# Designing a minibinder against a viral DUF559 domain-containing protein

The surface that the binder covered was a largely helical patch on a viral DUF559 domain-containing protein, formed by a helix near the start of the chain and helical residues near its end. Leucines, alanine and valine lay there alongside polar and charged side chains. All structures and binding effects described here were computed, not observed in experiments.

Target sequence: MAAKLSNVGQALQLLGFSYVTEHKFHPVRHWRFDYALPQLGIAIEYEGLYSKKSRHTSIKGFREDCRKYNEAALLGWVVIRVTNDMLKSGEVLDYLKKIQNVE

Starting binder, 91 residues: MPVTYDQMEDRTMALVRGVSGDPNHEFTRDQVLDIFARALRVSPSSFESIFDRFFEMVKDEKTNKISAKDLQDIFENEKLMILIIIDRANQ

Computed backbone of the complex, before any changes:
Amino acid sequence: MAAKLSNVGQALQLLGFSYVTEHKFHPVRHWRFDYALPQLGIAIEYEGLYSKKSRHTSIKGFREDCRKYNEAALLGWVVIRVTNDMLKSGEVLDYLKKIQNVE
Amino acid sequence: MPVTYDQMEDRTMALVRGVSGDPNHEFTRDQVLDIFARALRVSPSSFESIFDRFFEMVKDEKTNKISAKDLQDIFENEKLMILIIIDRANQ
Repeated sequence: MAAKLSNVGQALQLLGFSYVTEHKFHPVRHWRFDYALPQLGIAIEYEGLYSKKSRHTSIKGFREDCRKYNEAALLGWVVIRVTNDMLKSGEVLDYLKKIQNVE
Repeated sequence: MPVTYDQMEDRTMALVRGVSGDPNHEFTRDQVLDIFARALRVSPSSFESIFDRFFEMVKDEKTNKISAKDLQDIFENEKLMILIIIDRANQ
């Protein structure tokens, strides 16, 4: 048996969410959400660069992320950003449960 | 009173080792469901639907079973899956 799903994908599947991976959301820019719940207008972005050393050296990446998330918000998306620590601790489950209750 | 992650892991692996010390020993869906229910101290019905999705994700597709080693690896590396099961069982 091999590791089969990302942590966020596993949680979405286990909880029975309908989701799309690598979802294009912008009419012009080449941006994608890692996970999207289009019926709800909710996206989940995994912040895979959780090392503080990598974050220090990627100022341009941070600025591009700001642009991406600002444009997502203006297009009506609610973007939930999750770090590796939030996955390991299970904190992400708190957010997923809140998403289940949006209805 | 709610079962913690460490309790779930410890009880599950003790029950697994009680069946066999061989890390390659494979468990059926029903065996794992029963082990999890015992570890959580709840009826299988409390979490069975989410368990079925879990088992489909982690089982060996050829045998429809999971090894003791793979179960241990899940507790070590796939903590969120287990936390979701615990959360359902505690509801």

The binder met this patch mainly with its third and fifth helices. In each round, a script made one swap in the best design so far, called the reference, and the variant was compared with it. A swap was carried forward only if the variant became the new reference.

Round 1. F54L replaced a phenylalanine in the binder's third helix that only grazed target Leu14. Against the reference, the variant was predicted to lose heavily on affinity. It could not be placed on the target with confidence. So faint a contact does not explain the loss, but the aromatic ring may have supported the binder's own packing.

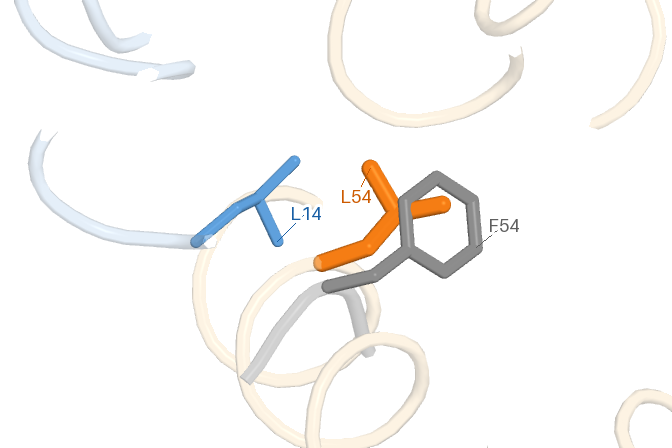
F54L beside target Leu14, with the variant laid onto the earlier design's pose, the old side chain in gray, the new one in orange and the target in blue. Each close-up shows one of several predicted models, with close polar atoms joined by dashes; some don't hold up in repeat predictions, and the text doesn't count them.

Round 2. L80T changed a leucine in the binder's fifth helix that rested against target Asn7, Ala11 and Val92. The swap seemed to diminish predicted affinity, and no reliable binding pose emerged. Threonine is shorter and more polar than leucine, so it probably filled this mostly nonpolar site less well.

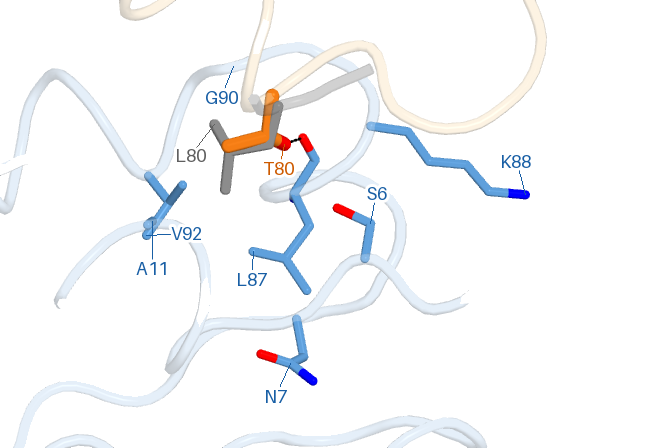
L80T with target Asn7, Ala11, Val92 and nearby residues.

Round 3. D70E lengthened an acidic side chain in the binder's fourth helix that had no lasting contact with the target. The modelled interface afterward was plausibly as stable as before. Glu70 also stayed clear of the target, and keeping the charge presumably disturbed little else.

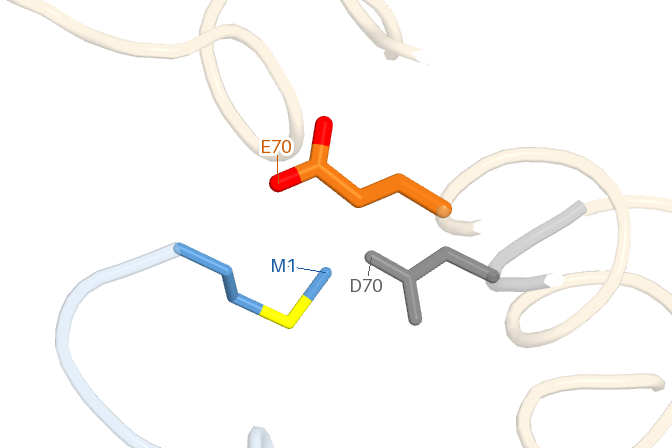
D70E with target Met1.

Round 4. I84L altered a residue of the binder's fifth helix that nestled among target Ala11, Leu14, Leu15 and Leu93. The variant lost to the reference on predicted affinity by a wide margin, and its position on the target was uncertain. Leucine matches isoleucine in size and is similarly hydrophobic, but branches one carbon farther from the backbone. The site therefore appeared sensitive to shape.

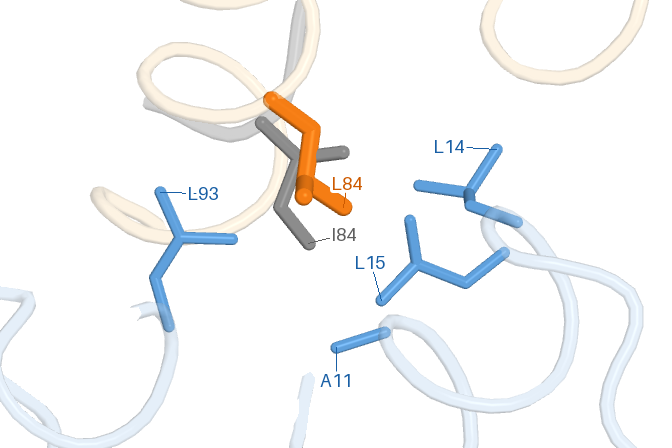
I84L among target Ala11, Leu14, Leu15 and Leu93.

Round 5. R53K replaced an arginine in the binder's third helix that lay against target Leu14 and hydrogen-bonded to its backbone. The swap seemed to leave predicted affinity intact. Lys53 merely brushed Leu14, which suggested that the hydrogen bond was dispensable, at least when a long, positively charged side chain remained. Arg53 was kept.

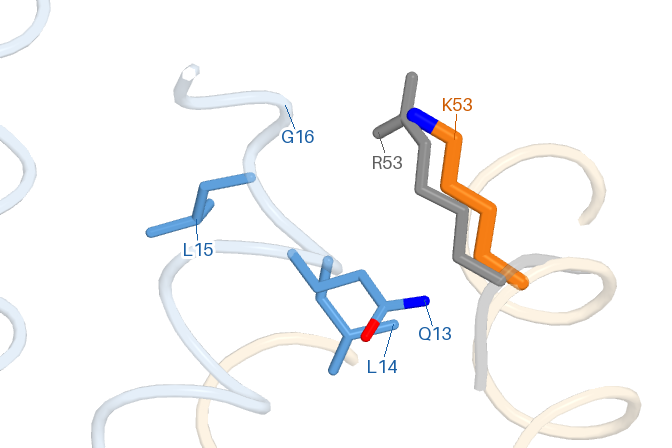
R53K beside target Gln13, Leu14, Leu15 and Gly16.

Round 6. L80N put an amide in place of the binder leucine that touched target Asn7, Ala11 and Val92. The modelled interface was plausibly far less stable, and the variant had no dependable pose. Burying an amide is costly unless it finds hydrogen-bond partners, which alanine and valine side chains cannot supply.

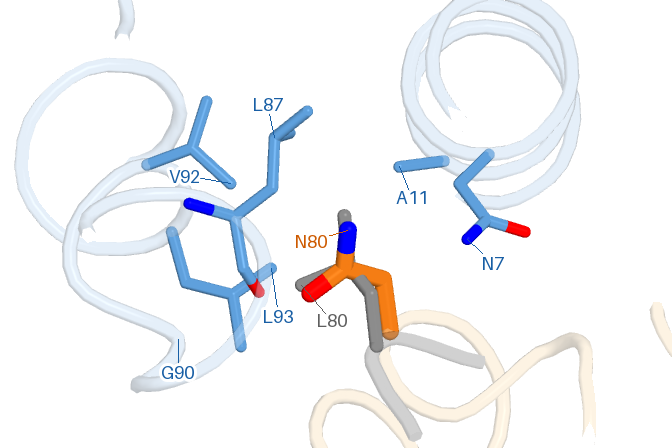
L80N with target Asn7, Ala11, Val92 and their neighbors.

Round 7. R53L exchanged the binder arginine that packed against and hydrogen-bonded to target Leu14 for a nonpolar residue. Against the reference, the variant was predicted to lose on affinity. Its docking was too uncertain to assign contacts. Since lysine had been tolerated, the missing hydrogen bond alone was an unlikely cause. Length or positive charge may have suited this spot at the end of the target helix, where backbone carbonyls tend to be exposed.

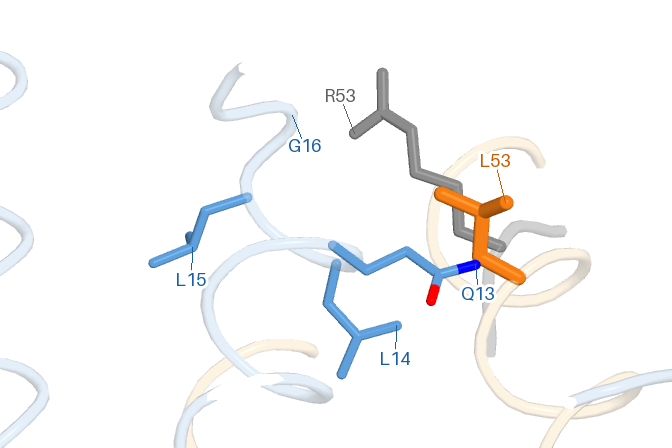
R53L beside target Gln13, Leu14, Leu15 and Gly16.

Round 8. L80H introduced an imidazole ring where the binder's leucine met target Asn7, Ala11 and Val92. The swap seemed to reduce predicted affinity, and the model settled on no trustworthy pose. Threonine, asparagine and histidine differ in size and shape but are all more polar than leucine, so the likeliest common cause was weaker hydrophobic packing.

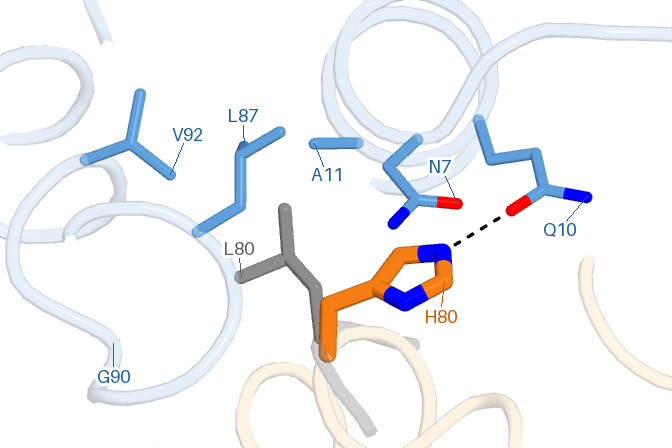
L80H with target Asn7, Ala11, Val92 and surrounding residues.

Round 9. I74V trimmed a carbon from a residue in the binder's fourth helix that did not consistently touch the target. The predicted interface was plausibly just as stable. Val74 made no regular contact either, and the binder apparently accommodated the smaller side chain.

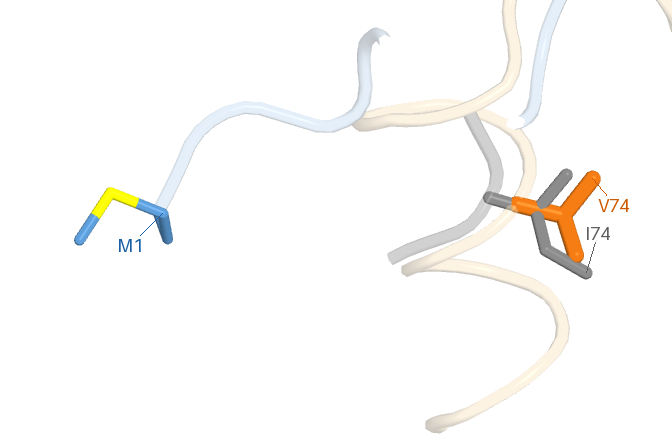
I74V with target Met1.

Round 10. E78S shortened a residue in the loop before the binder's fifth helix, where the glutamate hydrogen-bonded to target Gln10. Against the reference, the variant won on predicted affinity by a large margin. Ser78 kept a hydrogen bond to Gln10, while the contacts around it shifted. Binder Lys79 gained a hydrogen bond to the backbone of target Lys88, and binder Leu80 and Leu83 came against target Leu93, which binder Asp87 stopped touching. The shorter, uncharged side chain may have let the fifth helix seat better, and serine is also well suited to capping the start of a helix. This variant became the reference.

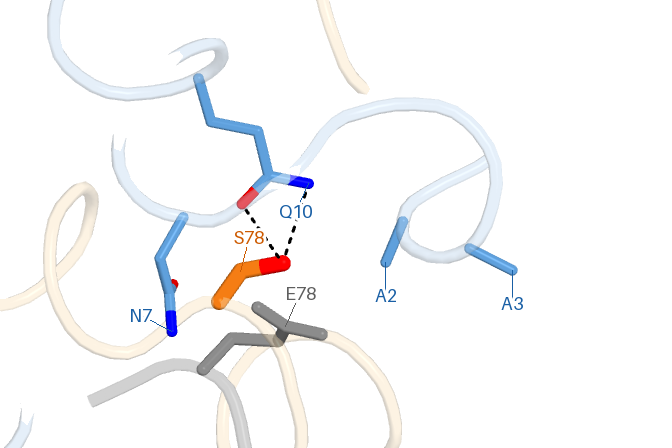
E78S with target Ala2, Ala3, Asn7 and Gln10.

Round 11. I50M replaced an isoleucine in the binder's third helix that leaned on target Leu14. Predicted affinity seemed to be left intact. Met50 also packed against Leu14, so either nonpolar side chain could apparently cover it. Binder Leu80 and Leu83 lost touch with target Leu93 at no evident cost, a warning against crediting the previous round's gain to those contacts alone. Ile50 stayed.

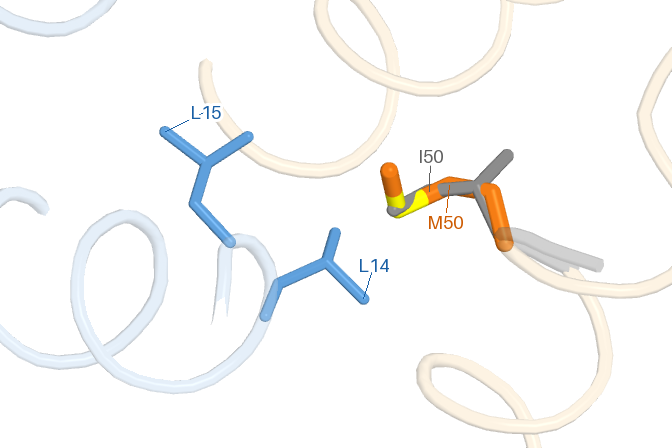
I50M beside target Leu14 and Leu15.

Round 12. I84F placed an aromatic ring where the binder's isoleucine sat among target Ala11, Leu14, Leu15 and Leu93. The resulting interface was plausibly much less stable in the model. Phe84 still touched Leu15 and Leu93, but left Ala11 and Leu14 and reached target Leu96 and Lys97. Binder Leu80 also traded target Leu93 for Leu87. The ring probably could not fit where isoleucine had, which agreed with the shape sensitivity inferred from I84L.

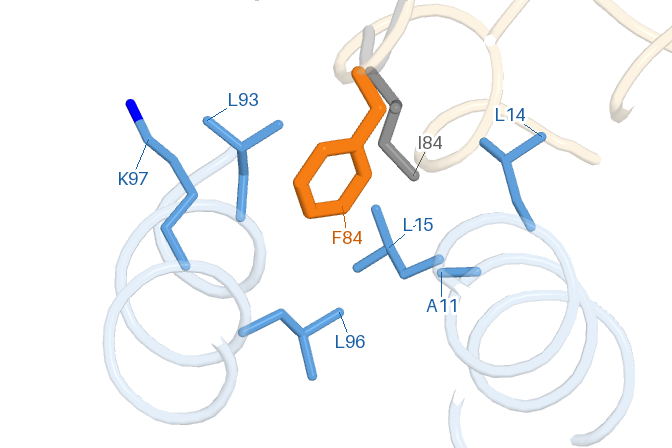
I84F with target Ala11, Leu14, Leu15, Leu93, Leu96 and Lys97.

Round 13. V58M lengthened a residue in the binder's third helix that made only glancing contact with target Met1. Against the reference, the variant tied on predicted affinity. Met58 skimmed target Gln10 instead, and neither contact was likely substantial enough to matter.

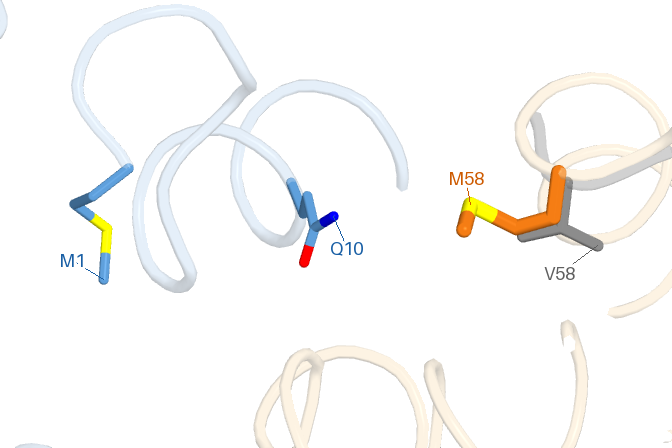
V58M with target Met1 and Gln10.

Round 14. K79H changed a lysine near the start of the binder's fifth helix that hydrogen-bonded to the backbone of target Lys88 and, through its own backbone, to target Asn7. The swap seemed to enhance predicted affinity. His79 retained the bond to Asn7 and packed against Lys88 instead of hydrogen-bonding to it. Binder Asn77 gained a backbone hydrogen bond to Asn7, and binder Asp87 regained contact with target Leu93 as binder Leu83 lost it. A mostly neutral ring may have been a better neighbor for Lys88 than another positive charge. The variant, carrying E78S/K79H, became the reference.

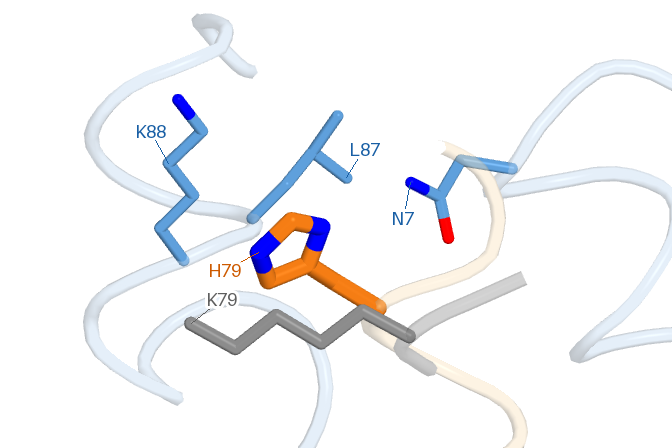
K79H with target Asn7, Leu87 and Lys88.

Round 15. S43D added a negative charge at a binder loop position that did not engage the target. The modelled interface was plausibly as stable as it had been. Asp43 likewise made no steady contact, and its charge was probably too remote to matter.

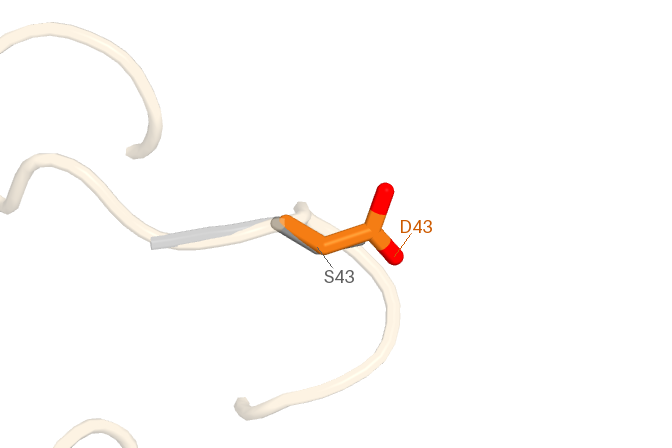
S43D, with no target residue close enough to be drawn.

Round 16. R17K exchanged one basic residue for another in the binder's first helix, where the arginine had no persistent target contact. The variant and the reference tied on predicted affinity. Lys17 also lay away from the interface, and the conserved charge presumably kept its surroundings much the same.

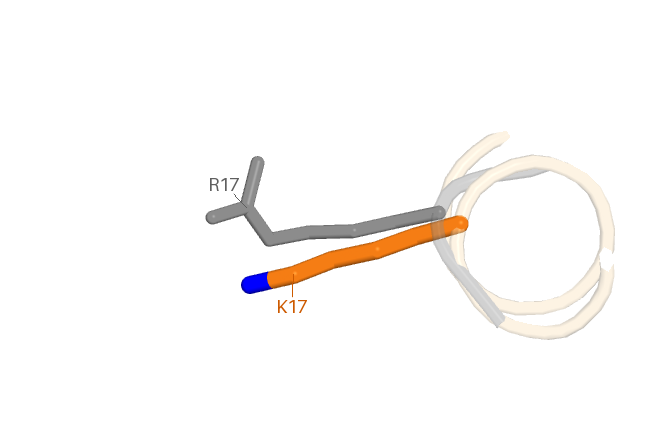
R17K, with no target residue near enough to appear.

Round 17. R53K was tried on the current reference, in which binder Arg53 hydrogen-bonded to the backbones of target Gln13 and Leu14. The swap seemed to leave predicted affinity about where it was. Lys53 only grazed Leu14, and binder Asn77 lost its backbone hydrogen bond to target Asn7. As in round 5, the particular bonds made by arginine appeared unnecessary, and the bond from Asn77 was probably not essential either. The reference was kept.

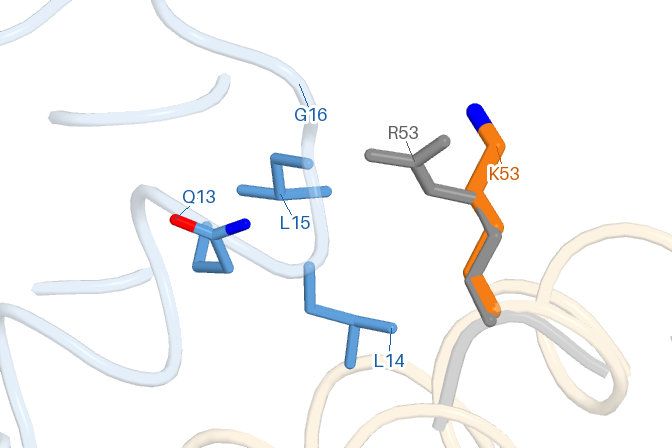
R53K on the E78S/K79H design, beside target Gln13, Leu14, Leu15 and Gly16.

The best design overall was E78S/K79H. It was predicted to bind far better than the starting binder, and its interface was modelled with confidence.

Final binder: MPVTYDQMEDRTMALVRGVSGDPNHEFTRDQVLDIFARALRVSPSSFESIFDRFFEMVKDEKTNKISAKDLQDIFENSHLMILIIIDRANQ

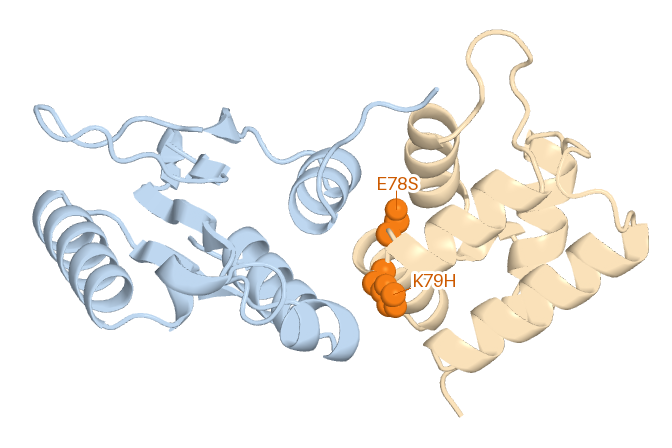
The whole final complex, with the target in pale blue, the binder in pale orange and the side chains changed by E78S/K79H as orange spheres.

For this target, the predictions favored a closely fitted hydrophobic center built on binder Leu80 and Ile84. In the final model, Leu80 packed against target Asn7, Val8, Ala11, Leu87, Val92 and Leu93, while Ile84 sat among Ala11, Leu14, Leu15 and Leu93. The predictions argued against polar residues at position 80, against leucine or phenylalanine at 84, and against replacing Phe54 with leucine, despite its slight contact.

At the rim, they favored a small hydrogen-bonding serine at binder position 78, facing target Gln10, and histidine over lysine at 79, beside target Lys88. Near target Leu14, position 53 did best with a long basic side chain rather than leucine, and position 50 accepted isoleucine or methionine. Binder Met57 and Met81 also covered Leu14, and binder Asp87 formed a salt bridge with target Lys97, but these positions were never varied, so their importance remained untested. Swaps at positions 17, 43, 58, 70 and 74 made little predicted difference. The computed gains came from preserving the hydrophobic center and adjusting the residues that led into the fifth helix.